# Mutating a minibinder against a TerB family protein

The target is a TerB family tellurite resistance protein from a Pseudomonadota bacterium.

Target sequence: MFNHIKKLLFSNPIPGKPRQDHELANRISACVILLEAALVDNHLAETEMEHIHASIIQEFGLEPVYAEELLEMAHKARNKATDLWEFTNRINQSATPEEKLAIMKRVWHIIYADGNLDMLEDHFAHKLANLLRLTHGQMIETKLQAKAEIARRPSAEQ

Starting minibinder: MKKKYTLKEAFEKIEELVKEVSKIVPDPKAILYYQAYAEALMFAYLLEQYKKEKEEEEKKEESQ

Computed backbone of the complex, before any changes:
Amino acid sequence: MFNHIKKLLFSNPIPGKPRQDHELANRISACVILLEAALVDNHLAETEMEHIHASIIQEFGLEPVYAEELLEMAHKARNKATDLWEFTNRINQSATPEEKLAIMKRVWHIIYADGNLDMLEDHFAHKLANLLRLTHGQMIETKLQAKAEIARRPSAEQ
Amino acid sequence: MKKKYTLKEAFEKIEELVKEVSKIVPDPKAILYYQAYAEALMFAYLLEQYKKEKEEEEKKEESQ
Repeated sequence: MFNHIKKLLFSNPIPGKPRQDHELANRISACVILLEAALVDNHLAETEMEHIHASIIQEFGLEPVYAEELLEMAHKARNKATDLWEFTNRINQSATPEEKLAIMKRVWHIIYADGNLDMLEDHFAHKLANLLRLTHGQMIETKLQAKAEIARRPSAEQ
Repeated sequence: MKKKYTLKEAFEKIEELVKEVSKIVPDPKAILYYQAYAEALMFAYLLEQYKKEKEEEEKKEESQ
């Protein structure tokens, strides 16, 4: 369970620095959403996730508790036991509409990273847009923007 | 002992790691997962660091 991450995101804001607390908490929440998006189609194997986990801990020299919680979240996402609502609720409390659109566009970048959209990824995107309180039109616009940006990239051949 | 990062150093380190991984891993979705994982972990650590720093400052002010 995400107990340490949830305490971090939902505890009292940093006294005297409310902008920095909100920015980091929203960035963490957005990143958790992106991890879930990347795992919806079971593209990544558990052994790959574990290697990524170990490599990042080694590179940053970080305490393992957050990394262990993120890996647990990844396993839950692969088994479709996600708690998307808590993170979207955090974002809805303090993010601007523009920040929510940016998150949605990053999700489309992940979904279209291999050039395909499957049924589970389409369902995830619609559920996320609803939870972020985006209109259908806003969701479609971020999809079109992401597809256009992917099409312009020089490394699109892979 | 773990290294302390500023926000700028965290972004620079993540960018460096993503560049190195992208040279080896051909799967763009795996690269994006790597980036999101590294960001979530580093930002959680930074937020914890900032909250602990402020708690220590408040204790000093209360002891005045």

All structures and binding changes described here came from computational prediction, not from experiments.

## Pro26 to Leu and Lys29 to Met

The binder's Pro26, in a loop, only grazed the target. Lys29, early in the second helix, formed salt bridges with the target's Asp41, Asp114 and Glu121. The variant ranked far lower than the starting design, which remained the parent sequence. Leu26 found no stable partner, and Met29 touched only the target's His43. Removing a positive charge from an acidic pocket was the likely cost.

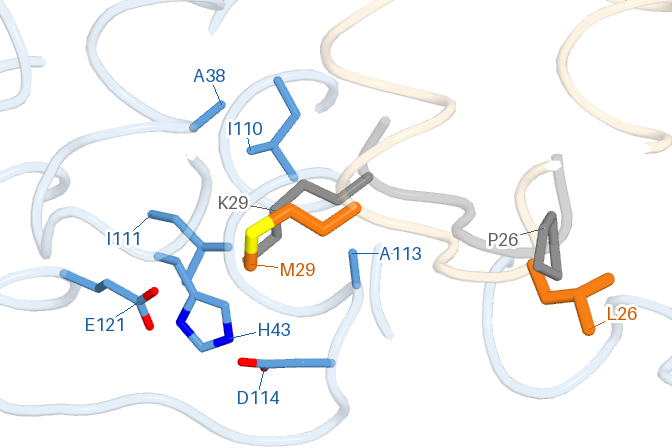
Lys29 to Met and Pro26 to Leu, with old side chains gray, new ones orange and target residues, including Asp114 and Glu121, blue. Dashes in these pictures mark polar contacts in a single prediction; the discussion ignores those that don't recur across predictions.

## Pro26 to Lys and Ala44 to Ile

The loop proline was replaced along with Ala44, a second-helix residue touching only the target's Tyr66. This variant ranked higher and became the parent sequence. Lys26 made no lasting contact, but Ile44 reached the target's Ile5, Leu8 and Ile28 as well as Tyr66. The larger side chain probably filled hydrophobic space that alanine had left empty.

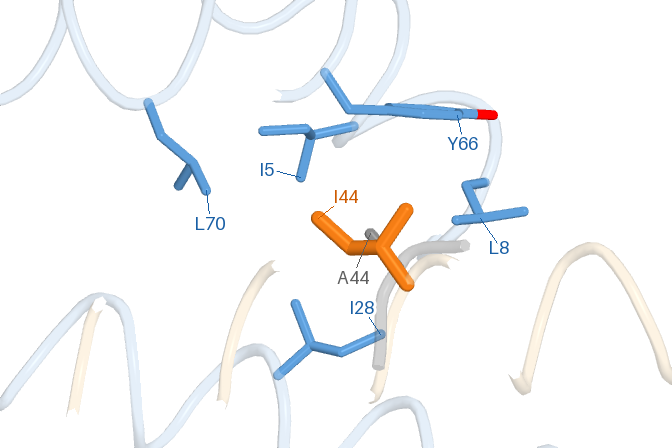
Ala44 to Ile among the target's Ile5, Leu8, Ile28 and Tyr66.

## Leu17 to Ser and Tyr50 to Leu

Leu17, in the first helix, rested on the target's Glu59 and Phe60, while Tyr50, in the second, met Pro18, Gln20 and Asp21. The calculation favored the pair, and both were carried forward in the parent sequence. Ser17 kept the same neighbors, Leu50 retained only Gln20, and the binder's Ile14 gained contact with Phe60. These modest changes do not clearly explain the gain.

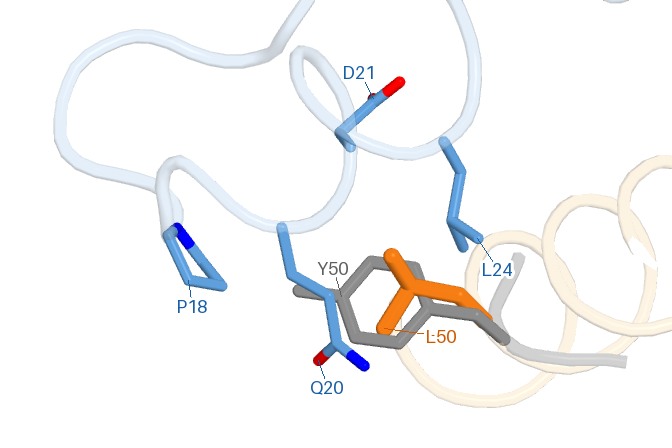
Tyr50 to Leu near the target's Pro18, Gln20 and Asp21.

## Phe43 to Arg and Leu47 to Phe

Phe43 lay against the target's Leu24, Arg27, Ile28 and Cys31, and Leu47, one turn along, against Leu8, Asp21, Leu24 and Ile28. The variant ranked worse and was dropped. Phe47 touched more of the target, but Arg43 lost Leu24 and Cys31 and sat close to Arg27. Charge repulsion may have outweighed the added packing.

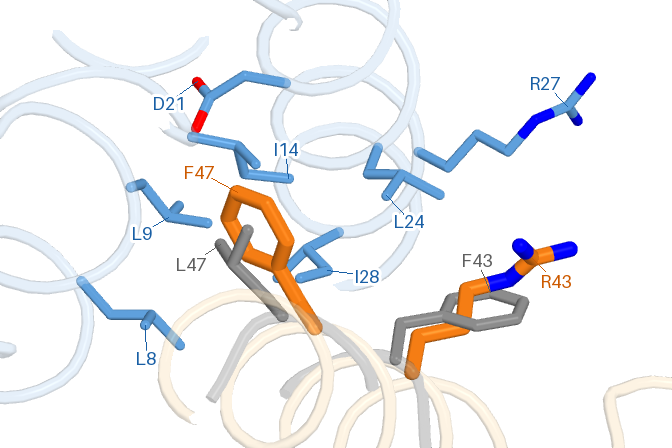
Leu47 to Phe and Phe43 to Arg, with the target's Leu8, Leu24, Arg27 and Ile28.

## Lys26 to His and Glu39 to Gln

Lys26 had no regular partner, whereas Glu39, in the second helix, formed a salt bridge with the target's Arg106. The ranking was essentially unchanged, so the parent sequence stayed. His26 brushed the target's Glu48, and Gln39 hydrogen-bonded to Arg106, suggesting that a neutral polar group of the same reach could serve.

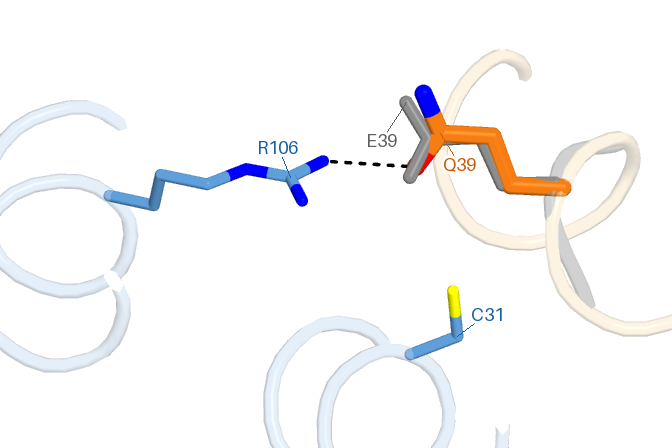
Glu39 to Gln beside the target's Cys31 and Arg106.

## Asp27 to Glu and Tyr34 to Arg

Asp27, in the loop, hydrogen-bonded to the target's His43, and Tyr34, in the second helix, covered Ile52 and Ile56. The calculation strongly disfavored this variant, and it was discarded. The binder shifted, Glu27 lost its hold, and Arg34 paired with the target's Asp114 and Glu121. Those salt bridges apparently could not replace the original hydrophobic fit.

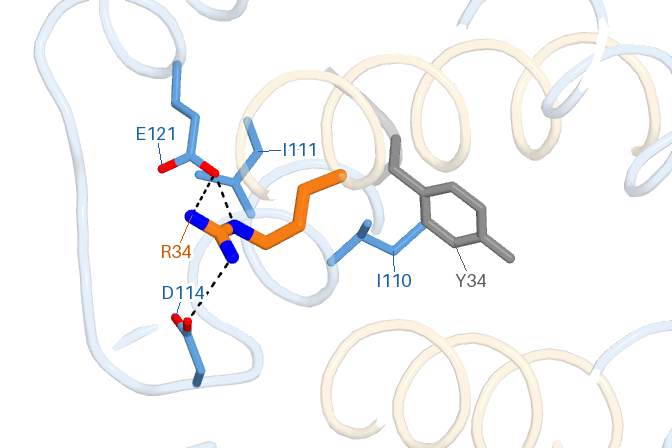
Tyr34 to Arg near the target's Asp114 and Glu121, with the old binder laid onto the new pose.

## Tyr34 to Gln and Glu39 to Asn

These mutations replaced the ring over the target's Ile52 and Ile56 and the acid paired with Arg106. The result ranked far below the parent sequence, which was kept. Gln34 held only Ile52, and Asn39, shorter than glutamine, no longer reached Arg106. Either loss could have mattered.

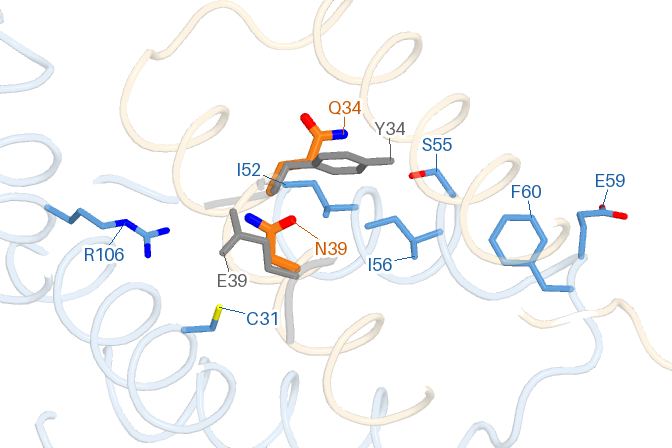
Tyr34 to Gln and Glu39 to Asn, with the target's Ile52, Ile56 and Arg106.

## Ala30 to Asp and Phe43 to Tyr

Ala30, early in the second helix, sat loosely near the target's Leu44, Glu48 and Ile52; Phe43 occupied the patch around Ile28. Together the mutations were expected to reduce affinity, and neither was kept. Tyr43 preserved its packing and added a hydrogen bond to the target's Arg27, while Asp30 skimmed Leu44 and Met49. A charge beside those nonpolar residues may have been costly, though the binder's first helix also lost contacts.

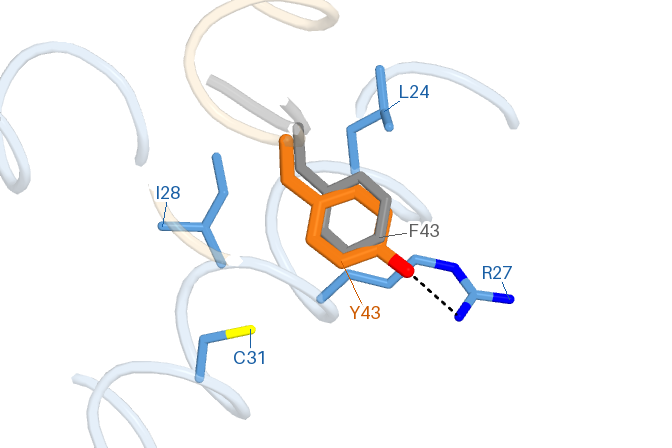
Phe43 to Tyr against the target's Leu24, Arg27, Ile28 and Cys31.

## Tyr33 to Trp and Tyr34 to Phe

Tyr33 nestled among the target's Leu35, Ala38, Leu39, Leu44, Met49 and Ile52, next to Tyr34 on Ile52 and Ile56. This variant ranked lower and was set aside. Both new rings kept the same partners, so the contacts offer little explanation; tryptophan's bulk or the missing hydroxyls might have been responsible.

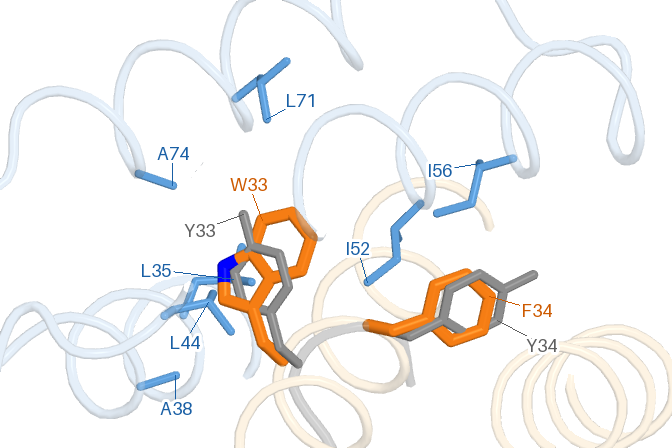
Tyr33 to Trp and Tyr34 to Phe, with the target's Leu35, Leu44, Ile52 and Ile56.

## Met42 to His and Leu46 to Val

In the second helix, Met42 touched the target's Phe60 and Leu46 touched Leu24. The calculation disfavored the changes, leaving the parent sequence in place. Both contacts survived, but histidine is more polar and valine shorter, so each may have covered its hydrophobic partner less well.

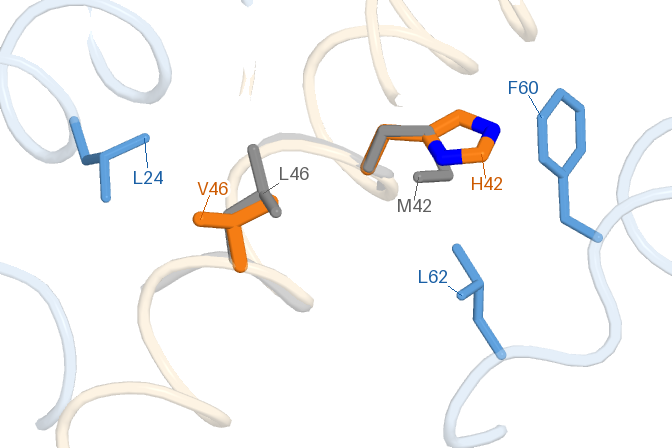
Met42 to His and Leu46 to Val near the target's Phe60 and Leu24.

## Met42 to Val and Tyr45 to Leu

Met42, on the target's Phe60, was changed along with Tyr45, which leaned on Leu62. The variant ranked worse and was not adopted. The partners stayed the same, leaving the cause unclear, although smaller side chains bury less surface and valine suits helices poorly.

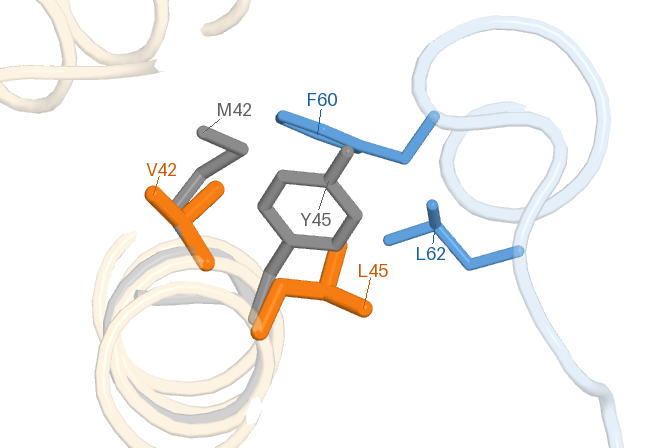
Met42 to Val and Tyr45 to Leu beside the target's Phe60 and Leu62.

## Tyr33 to Ala and Tyr34 to Leu

Tyr33 filled the pocket between the target's Leu35 and Met49, and Tyr34 spanned Ile52 and Ile56. Replacing both was expected to reduce affinity sharply, so the tyrosines stayed. Ala33 only grazed Leu35 and Ala38, while Leu34 left Ile56 and reached toward Glu48 and Met49. Emptying the pocket was probably the main cost.

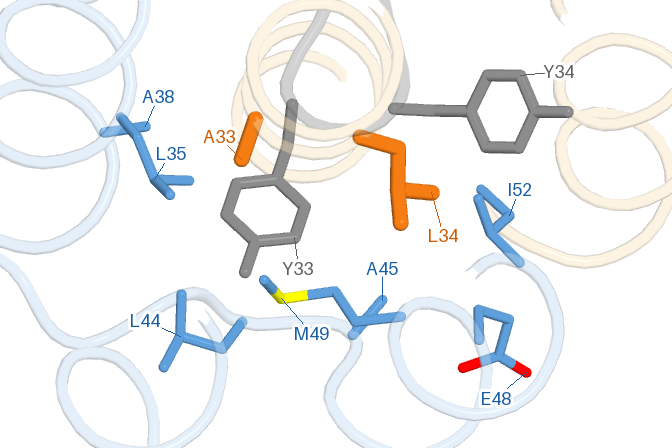
Tyr33 to Ala and Tyr34 to Leu, with the target's Leu35, Ala38, Met49 and Ile52.

## Tyr34 to Leu and Leu46 to Val

Here Tyr34, on the target's Ile52 and Ile56, was replaced together with Leu46, on Leu24. The variant ranked lower and was dropped. Val46 kept its partner, but Leu34 again missed Ile56. The decline was milder than when Leu34 accompanied Ala33, which supports an important role for Tyr33.

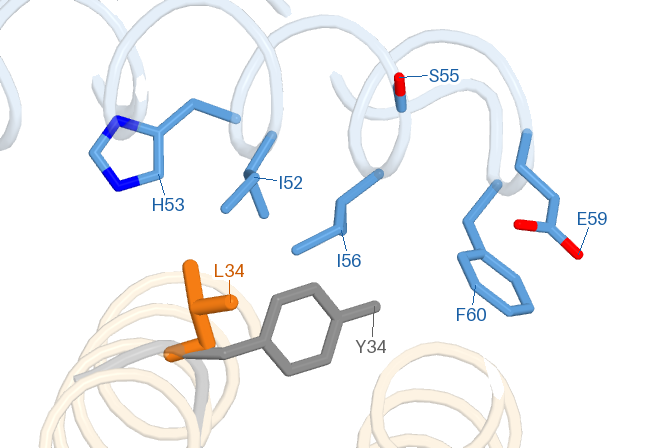
Tyr34 to Leu near the target's Ile52 and Ile56.

## Ile14 to Val and Ala36 to Ser

The binder's Ile14 touched the target's Phe60 from the first helix, and Ala36 faced Leu34 and Leu35 from the second. The calculation showed no real preference, and the parent sequence was retained. Val14 still met Phe60 and Ser36 still met Leu35, so such small changes seemed tolerable.

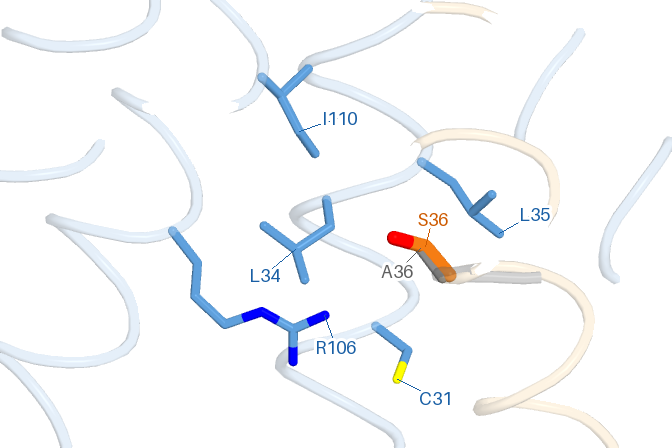
Ala36 to Ser beside the target's Leu34 and Leu35.

## Glu48 to Tyr and Lys54 to Arg

Late in the second helix, the binder's Glu48 touched the target's Leu8 and hydrogen-bonded to Tyr66, while Lys54 lay on the target's Ile14. The variant ranked about level and was not carried forward. Tyr48 contacted the target's Glu63 and Tyr66, and Arg54 moved to Pro15, perhaps an even trade at the interface's edge.

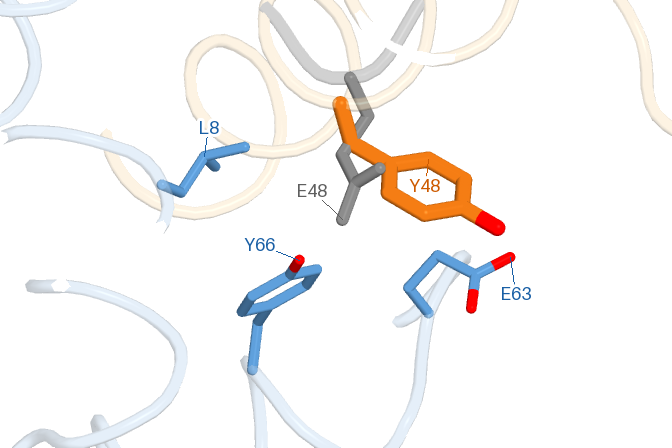
Glu48 to Tyr with the target's Leu8, Glu63 and Tyr66.

## Tyr37 to Ile and Lys51 to Asn

Tyr37, in the second helix, touched the target's Leu35, His53, Ile56 and Leu70 and hydrogen-bonded to the Ala67 backbone. Lys51 formed a hydrogen bond with the target's Ser11 and a salt bridge with Asp21. The ranking hardly moved, and the parent sequence stayed. Ile37 met Ile56 and Leu71, while Asn51 only brushed Leu8. The lost polar bonds apparently contributed little, or were offset by new contacts elsewhere.

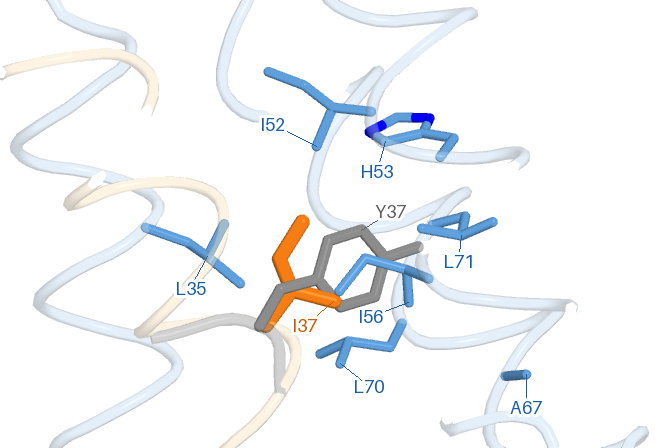
Tyr37 to Ile among the target's Leu35, His53, Ile56, Leu70 and Leu71.

## What this target wants from a binder

The best design combined Leu17 to Ser, Pro26 to Lys, Ala44 to Ile and Tyr50 to Leu. It ranked higher than the start and had a confidently predicted interface.

Final minibinder: MKKKYTLKEAFEKIEESVKEVSKIVKDPKAILYYQAYAEALMFIYLLEQLKKEKEEEEKKEESQ

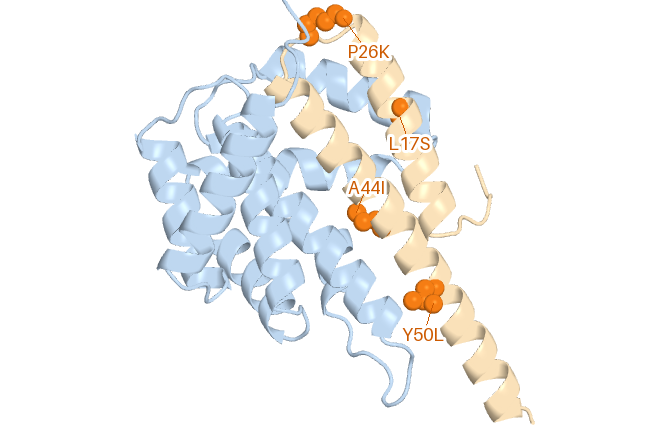
The final complex, with the target pale blue, the binder pale orange and side chains that differ from the start as orange spheres.

Because mutations came in pairs, individual roles remain inferences. The predictions favor a hydrophobic face along the binder's second helix: Tyr33 in the pocket at the target's Leu35 and Met49, Tyr34 across Ile52 and Ile56, Phe43 against Ile28, and Ile44 reaching Ile5 and Leu8. They also favor keeping the larger side chains of Met42, Tyr45 and Leu46.

Among polar contacts, the predictions favor Lys29 in the target's acidic pocket and a side chain at binder position 39 long enough to reach Arg106. Binder positions 14, 26, 36, 37, 48, 51 and 54 appeared more forgiving. The calculation disfavored variants that shrank the main hydrophobic side chains, introduced charges against nonpolar patches or placed a positive charge beside the target's Arg27.